Antibody design against a bacterial DUF1493 family protein

A glutamate near the start of a helix is the landmark of this site, where residues from both VH and VL of the starting antibody converge. It belongs to the target, a bacterial DUF1493 family protein or possibly one domain of it. All structures and outcomes here are computed, with each effect judged by comparing modelled interfaces rather than by measurement.

Target: MDIDATVHGLIEKHFWKMDNDTSLSDGDHVVLPEDMNSFLNDYSESLNVYIESFNFRRYFPNTGIWVLPNAILPEYLKTDHHKPEPLTVQMFIESAKAGRWLYD

Starting Fv: VH: EVQLLESGGGVVQPGGSLRLSCAASGFTISDYAMNWVRQAPGRGLEWVSAIRAVRDKTYYADSVKGRFTISRDNSKNTLYLQMNSLRAEDTAVYYCAKDSPFFGWYPLLSAMEYWGQGTLVTVSS VL: DIVMTQSPLSLPVTPGEPASISCRSSQSLKNFFLPMLVDWYLQKPGQSPQLLIYLNFIRASGVPDRFSGSGSGTDFTLKISRVEAEDVGVYYCMQKNNRKATFGQGTRLEIK

Modelled complex:
């Protein structure tokens, strides 16, 4: 199995053609969260990669809900205050070679 | 102040085509996710299609995929639904609906806050 | 596709009494980042649908506090603490946590 080619095939299937250093979380190629979820499921299954440690909000921080105070919201709706960290195609390639997510 | 006005409904034979329009006022249509929802006579609501603000990504119910196309013309502030290969089961009142995002760029975390009055499509021989 | 099943389908209520509507998903959401979230809509006779509850529990603007939503996993509930005559209509839950939305079949609330 050519891991690099398989990862690029999945990226094109769910998004569009990207280079290895292209980020999905910031810059000109930011993807939609619902499409990211579909990609992650396909990636994990197709390449047999253990991604339990993948931290979505590290790369796609919550912007918050303005109608209610943050303190009374459930955790999944609370505001994050960090900027998106880069999430590159290369990170998916390296994690697939290792059989597990490497970046948490 | 937000208004949605559907038009273009009518009677059409099976296999025919029809284009619905939804004229929006009080907001810029390209800034929000927009939806089509239909309701057959005496029946419940059925979601048909959506177009997202980001990259105009489109989604369809399985019942209409390949036959219907959602689009919008931002210069006219208007949403469209192109319906091809119409069937009797497509007979319904068609509503357009505007999402109101409560979380910025997370389109999954929005709700259909504003609805038009609907336009009737009847598919019969 | 996810199927949303409402119970009961018909709900006759005496004014002033509470009402409860259940909505259950056919499957769990496979989403690494969000639990299943439902919205609730009311369609009064002869009207377009209107949003009541967003994100399981948040009331839409202008919705009285006698309406409340709750639930998690695959089971969600809309409650009306004291039903009023103006509450008559068909109530729909809708899930929207994936690329497609799905409505429940509706619950018709009527005054006895």
């Amino acid at each position: 199995m050519d891991i690099d080619a398989t990862v690029h095939g999945l990226i094109e299937k769910h998004f569009w053609k990207m280079d290895n250093d292209t980020s999905l979380s910031d810059g000109d190629h930011v993807v939609l969260p619902e499409d990211m979820n579909s990609f992650l499921n396909d990636y994990s299954e197709s390449l047999n990669v253990y991604i339990e440690s993948f931290n979505f909000r590290r790369y796609f921080p919550n912007t918050g809900i303005w109608v209610l105070p943050n303190a009374i919201l459930p955790e999944y709706l609370k505001t994050d205050h960090h900027k998106p960290e880069p999430l590159t195609v290369q990170m998916f390639i390296e994690s697939a070679k290792a059989g597990r997510w490497l970046y948490d | 102040e937000v208004q949605l006005l559907e038009s273009g409904g009518g009677v059409v034979q099976p296999g025919g085509s029809l284009r619905l329009s939804c004229a929006a006022s009080g907001f810029t249509i390209s800034d929000y996710a927009m939806n089509w929802v239909r309701q057959a006579p005496g029946r419940g609501l059925e979601w048909v299609s959506a177009i997202r603000a980001v990259r105009d990504k489109t989604y369809y119910a399985d019942s209409v995929k390949g036959r219907f196309t959602i689009s919008r013309d931002n210069s006219k502030n208007t949403l469209y639904l192109q319906m091809n290969s119409l069937r009797a089961e497509d007979t319904a009142v068609y509503y357009c609906a505007k999402d109101s995002p409560f979380f910025g760029w997370y389109p999954l975390l929005s709700a259909m806050e504003y609805w038009g009055q609907g336009t009737l499509v009847t598919v019969s021989s | 596709d996810i199927v949303m099943t409402q119970s009961p389908l018909s709900l006759p209520v005496t004014p002033g009494e509470p009402a409860s509507i259940s909505c259950r998903s056919s499957q769990s959401l496979k989403n690494f980042f969000l639990p299943m979230l439902v919205d609730w809509y009311l369609q009064k006779p002869g009207q377009s649908p209107q949003l009541l509850i967003y994100l399981n529990f948040i009331r839409a603007s202008g919705v009285p506090d006698r309406f409340s939503g709750s639930g998690s996993g695959t089971d969600f509930t809309l409650k009306i603490s004291r039903v009023e005559a103006e509450d008559v209509g068909v109530y729909y839950c809708m899930q929207k946590n994936n690329r497609k939305a799905t409505f429940g079949q509706g619950t018709r609330l009527e005054i006895k």

Numbering is sequential along each chain. Antibody residues are labelled VH or VL, and unlabelled residues, such as that glutamate, Glu34, are the target's. Each mutant is made from the template, the best design so far, and compared with it.

1. What does VL L29V + K30R + F33H do to CDR-L1? VL Leu29 has no lasting target contact, the backbone of VL Lys30 hydrogen-bonds to Asn37, and VL Phe33 rests on Phe56. Prediction: the set is advantageous and becomes the template. VL Arg30 adds hydrogen bonds and packing with Asn41. VL His33 keeps Phe56, reaches Arg57 and hydrogen-bonds to Asn62, while VL Val29 stays out of contact. The added polar bonds may explain the gain, although the substitutions share the credit.

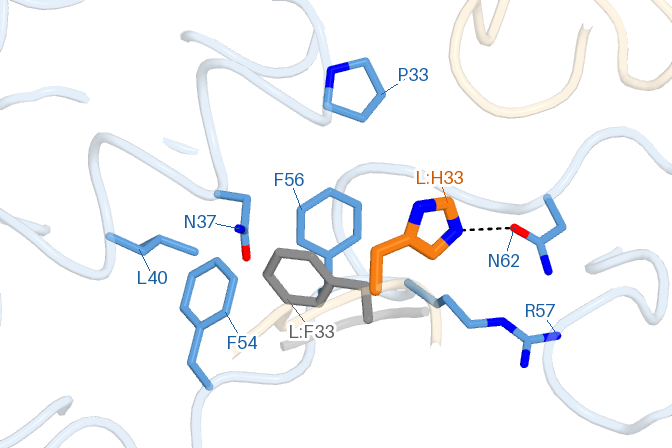
VL F33H near Phe56, Arg57 and Asn62, with the old side chain gray, the new one orange and target residues blue. In every panel, a dashed line is a polar contact in that particular model; a bond that most other predictions lack is treated as absent in the text.

2. How does the interface take larger rings, as in VH Y59W + VL L37F + VL L55Y? VH Tyr59 hydrogen-bonds to Asp35, VL Leu37 lies against Tyr76, and VL Leu55 grazes Ile65 and Leu77. Prediction: the combination is severely damaging. No reliable binding arrangement emerges, so crowding and the missing hydroxyl at VH 59 are only possible explanations.

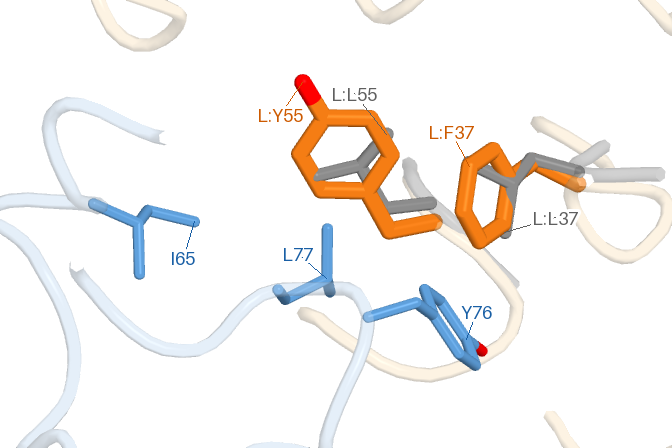
VL L55Y and VL L37F near Ile65, Tyr76 and Leu77, with the mutant laid onto the template's pose.

3. What follows from VH F102L + P107Y in CDR-H3? VH Phe102 sits against Ile65, and VH Pro107 only brushes Leu32 and Glu34. Prediction: this pair is advantageous, and both substitutions enter the template. VH Tyr107 packs against Glu34, whereas VH Leu102 just skims Gly64 and Ile65. The bond from VL His33 to Asn62 drops out. Fuller coverage of Glu34 or a change in loop shape could account for the gain.

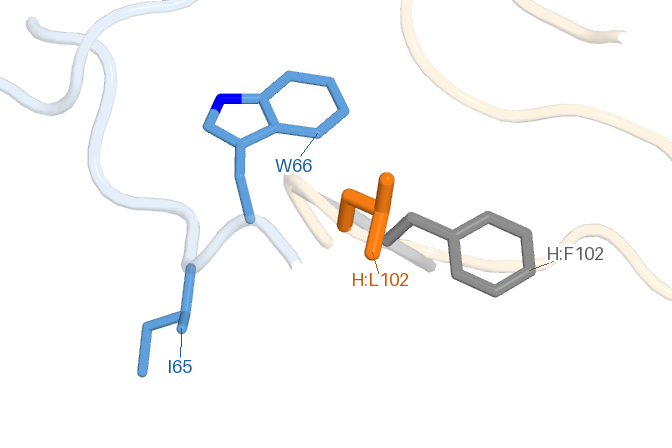
VH F102L beside Ile65 and Trp66.

4. What happens when VH Y106R + VL M36D introduces two charges? VH Tyr106 lies on Pro33, while VL Met36 has no regular partner on the target. Prediction: damaging, so the template stands. Neither new residue holds a contact, and CDR-H2 loses its links to Val30 and part of its hold on Leu32 and Glu34. Aromatic rings stack well on proline, and arginine may be a poor replacement.

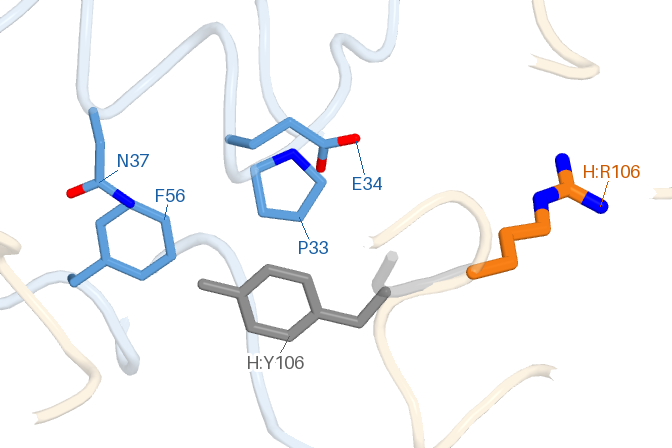
VH Y106R with Pro33, Glu34, Asn37 and Phe56.

5. What if leucines replace two rings, in VH Y106L + VL H33L? VH Tyr106 covers Pro33, and VL His33 leans on Phe56. Prediction: the exchange is damaging and is set aside. VL Leu33 contacts Pro33 and Phe56, but VH Leu106 leaves Pro33 and scarcely reaches Asn62. Hydrophobicity alone may not replace a flat ring at one or both positions.

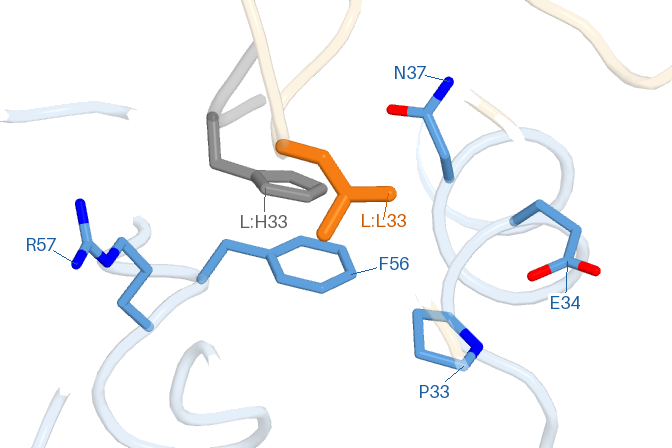
VL H33L among Pro33, Glu34, Phe56 and Arg57.

6. How does VH R55Y + VH Y106R + VL N97L fare? VH Arg55 lies along Trp16 and hydrogen-bonds to the Val30 backbone, VH Tyr106 rests on Pro33, and VL Asn97 has no stable contact. Prediction: heavy damage, and no change of template. VH Tyr55 preserves both of the arginine's interactions, and VL Leu97 grazes Glu34. VH Arg106, however, moves to Val30, while contacts with Glu34 and Leu77 are lost elsewhere. The interface appears to shift, perhaps for want of the ring at VH 106.

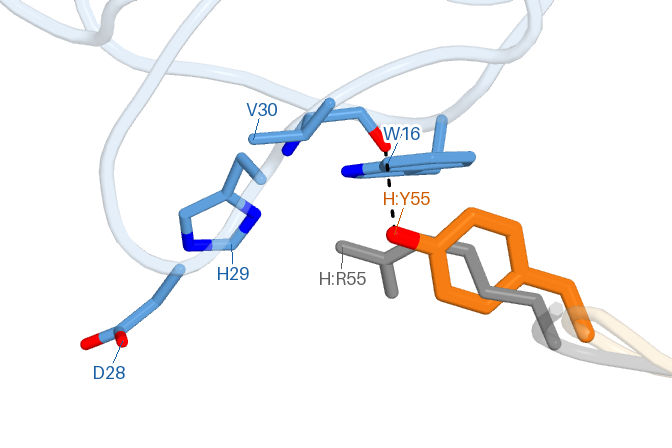
VH R55Y near Trp16, His29 and Val30.

7. What comes of VH L109I + VL N56G? VH Leu109 packs against Leu77, and VL Asn56 lightly touches Tyr76. Prediction: the pair is strongly damaging and is dropped. The model finds no trustworthy placement, so contacts cannot explain the result. Isoleucine branches closer to the backbone and glycine adds flexibility, either of which might disturb a loop.

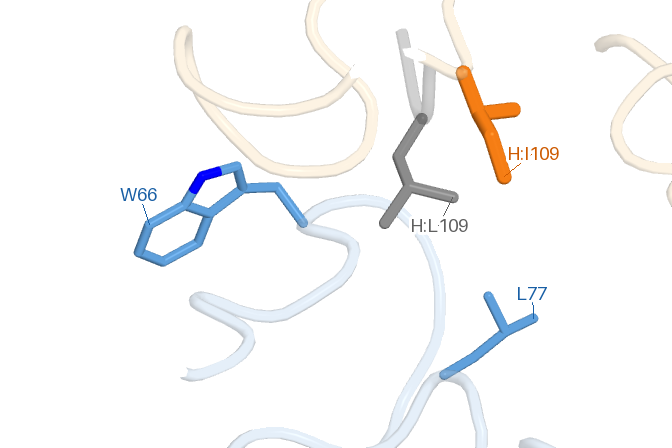
VH L109I beside Trp66 and Leu77.

8. What is the effect of VH W105M + VL R30L? VH Trp105 contacts Pro33. VL Arg30 packs against Asn41, bonds to it through its own backbone and forms a salt bridge with Glu52. Prediction: the damage is large, and the template is kept. VL Leu30 loses its hold on the target, VH Met105 only brushes Asn62, and several CDR-H2 contacts disappear. Losing the charge pair, the broad tryptophan ring or both is the likely cost.

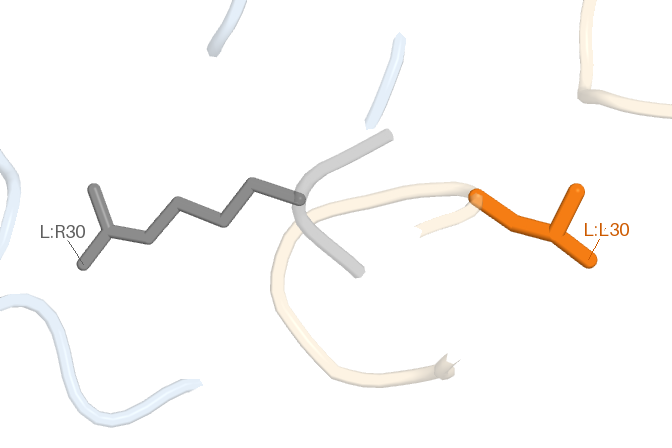
VL R30L, with the template laid onto the mutant's pose and no target residue near enough to draw.

9. Where does VL R30F + F57M leave the design? VL Arg30 engages Asn41 and Glu52, and VL Phe57 spans Pro74 and Leu77. Prediction: this mutant is also severely damaging and goes no further. VL Phe30 just grazes Asn41, and VL Met57 keeps Pro74 but gives up Leu77. Like leucine, phenylalanine cannot pair with Glu52, which suggests that VL 30 needs a polar, positive side chain, though the reduced packing at VL 57 may contribute.

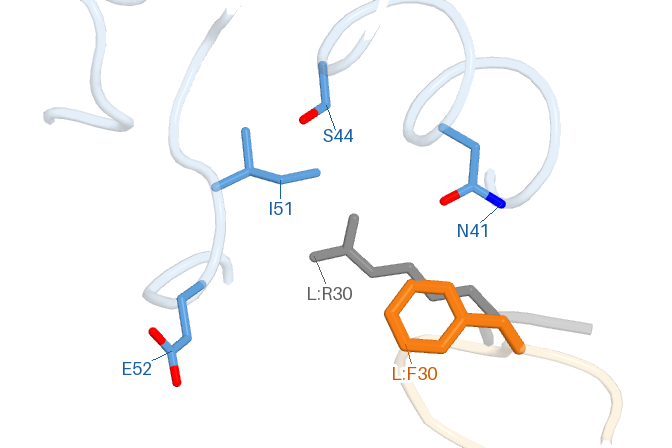
VL R30F near Asn41, Ser44, Ile51 and Glu52.

10. What about swapping one aromatic for another, in VH F103Y + VL H33F? VH Phe103 rests against Trp66, and VL His33 against Phe56. Prediction: the swaps are damaging, and neither is retained. VH Tyr103 trades Trp66 for Gly64 and Ile65, while the restored VL Phe33 touches Pro33, Glu34 and Phe56. The added hydroxyl may displace the ring at VH 103, or VL 33 may prefer the more polar histidine.

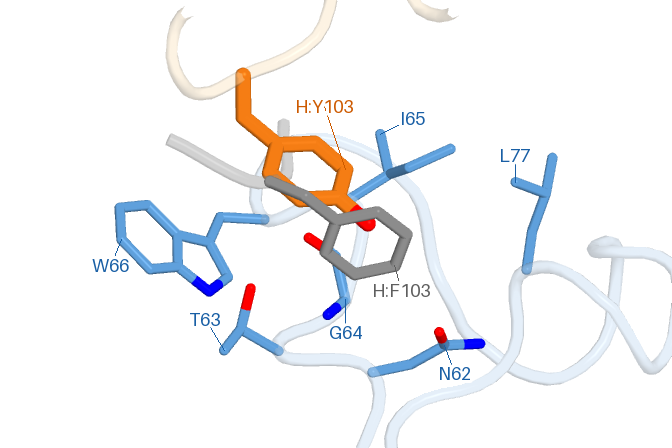
VH F103Y among Gly64, Ile65, Trp66 and Leu77.

11. What does VH R55Y + VL V38A bring? VH Arg55 contacts Trp16 and the Val30 backbone, whereas VL Val38 has no persistent target contact. Prediction: the pairing is advantageous and becomes the template. VH Tyr55 keeps both interactions and adds Leu32, and VL His33 regains its bond to Asn62. VL Ala38 remains out of contact, so any effect is probably indirect. Tyrosine seems suited to this patch, offering a hydrophobic ring and a hydroxyl. The damage in mutant 6 may therefore reflect its companion substitutions.

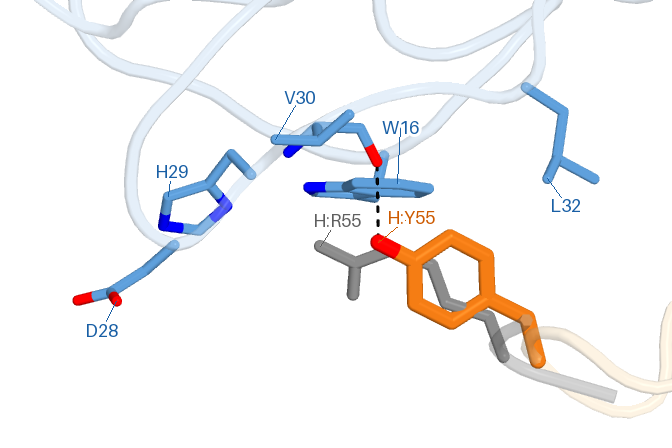
VH R55Y with Trp16, Val30 and Leu32.

12. How does the Fv respond to VL M36D + R99G? VL Met36 has no settled contact. VL Arg99, in CDR-L3, packs against Glu34, forms a salt bridge with Asp35 and hydrogen-bonds to Ser38. Prediction: strongly damaging, leaving the template unchanged. Neither replacement engages the target. VL Asn98 picks up Ser38, but CDR-H2 contacts fall away. Removing a positive charge beside two acidic residues is a plausible cause, and the new aspartate may add to it.

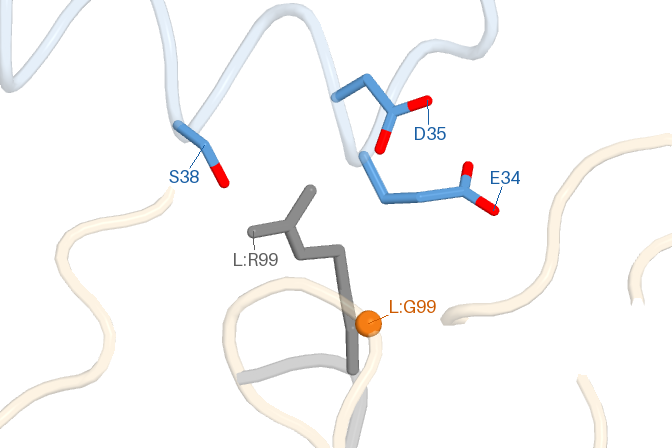
VL R99G beside Glu34, Asp35 and Ser38.

13. What results from VH Y106R + VL R99G, which removes one arginine and adds another? VH Tyr106 packs against Pro33 and hydrogen-bonds to the Phe60 backbone, while VL Arg99 holds Glu34, Asp35 and Ser38. Prediction: the trade is damaging and is not adopted. VH Arg106 finds no lasting partner, and VL Gly99 hardly reaches Glu34. A new backbone bond between VH Gly104 and Gly64 does not compensate. Where the charge sits seems to matter, since the net charge is unchanged.

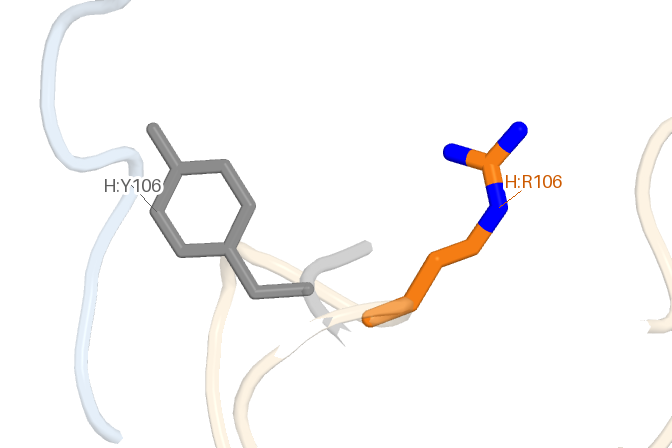
VH Y106R, with the template laid onto the mutant's pose and no target residue close enough to show.

14. What does VH L108G + VL M36D change? VH Leu108 lies against Glu34, and VL Met36 holds no target contact. Prediction: the result is damaging, and the template remains. Neither new residue makes a steady contact, and packing with Trp16 and Trp66 is lost, although VL Arg30 gains a salt bridge with Glu45. Glycine may uncover Glu34 and loosen CDR-H3. Aspartate at VL 36 is also suspect, since every mutant carrying it fares worse, but it never appears alone.

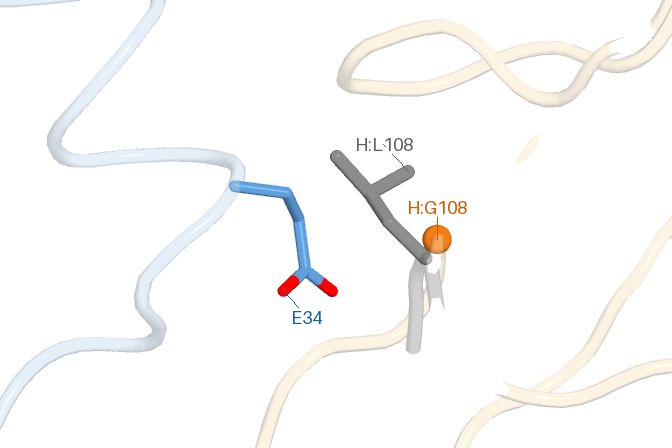
VH L108G beside Glu34.

The best design is mutant 11, carrying VH R55Y + F102L + P107Y and VL L29V + K30R + F33H + V38A. Together these are predicted to be strongly advantageous over the starting Fv, and the modelled interface is a confident one.

Final Fv: VH: EVQLLESGGGVVQPGGSLRLSCAASGFTISDYAMNWVRQAPGRGLEWVSAIRAVYDKTYYADSVKGRFTISRDNSKNTLYLQMNSLRAEDTAVYYCAKDSPLFGWYYLLSAMEYWGQGTLVTVSS VL: DIVMTQSPLSLPVTPGEPASISCRSSQSVRNFHLPMLADWYLQKPGQSPQLLIYLNFIRASGVPDRFSGSGSGTDFTLKISRVEAEDVGVYYCMQKNNRKATFGQGTRLEIK

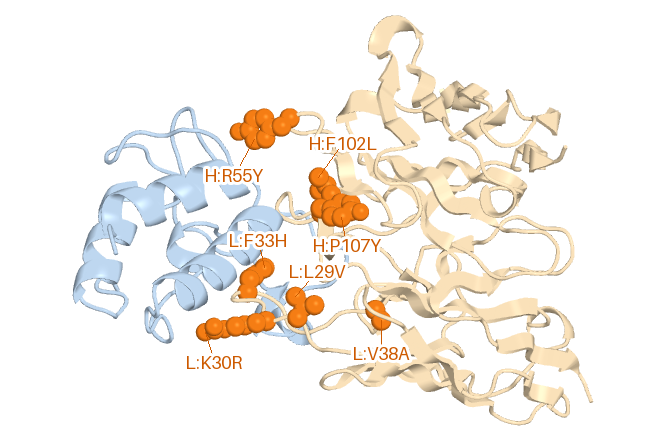
The final complex, with the target pale blue, the antibody pale orange and side chains that differ from the start as orange spheres.

So what does this target want from a binder? At its acidic residues, the predictions favor positive partners: VH Arg52 for Glu34, VH Lys57 and VL Arg99 for Asp35, and VL Arg30 for Glu52. Around Glu34 they also favor a hydrogen bond from VH Tyr59 and packing from VH Tyr107 and VH Leu108.

On the hydrophobic surfaces, they mostly favor rings. VH Tyr55 covers Trp16 and Leu32, VH Tyr106 covers Pro33, and VH Phe103 covers Ile65 and Trp66. VL Phe32 meets Leu40, Ile51 and Phe56, while VL His33 combines packing against Phe56 with hydrogen bonding. VL Phe57 and VH Leu109 close around Leu77.

The predictions argue against arginine or leucine at VH 106, hydrophobic residues at VL 30, glycine at VL 99 or VH 108, aspartate at VL 36, and enlarging VH 59, VL 37 and VL 55 together. Because every substitution comes with others, these preferences are inferences, firmest where the pattern recurs in different combinations.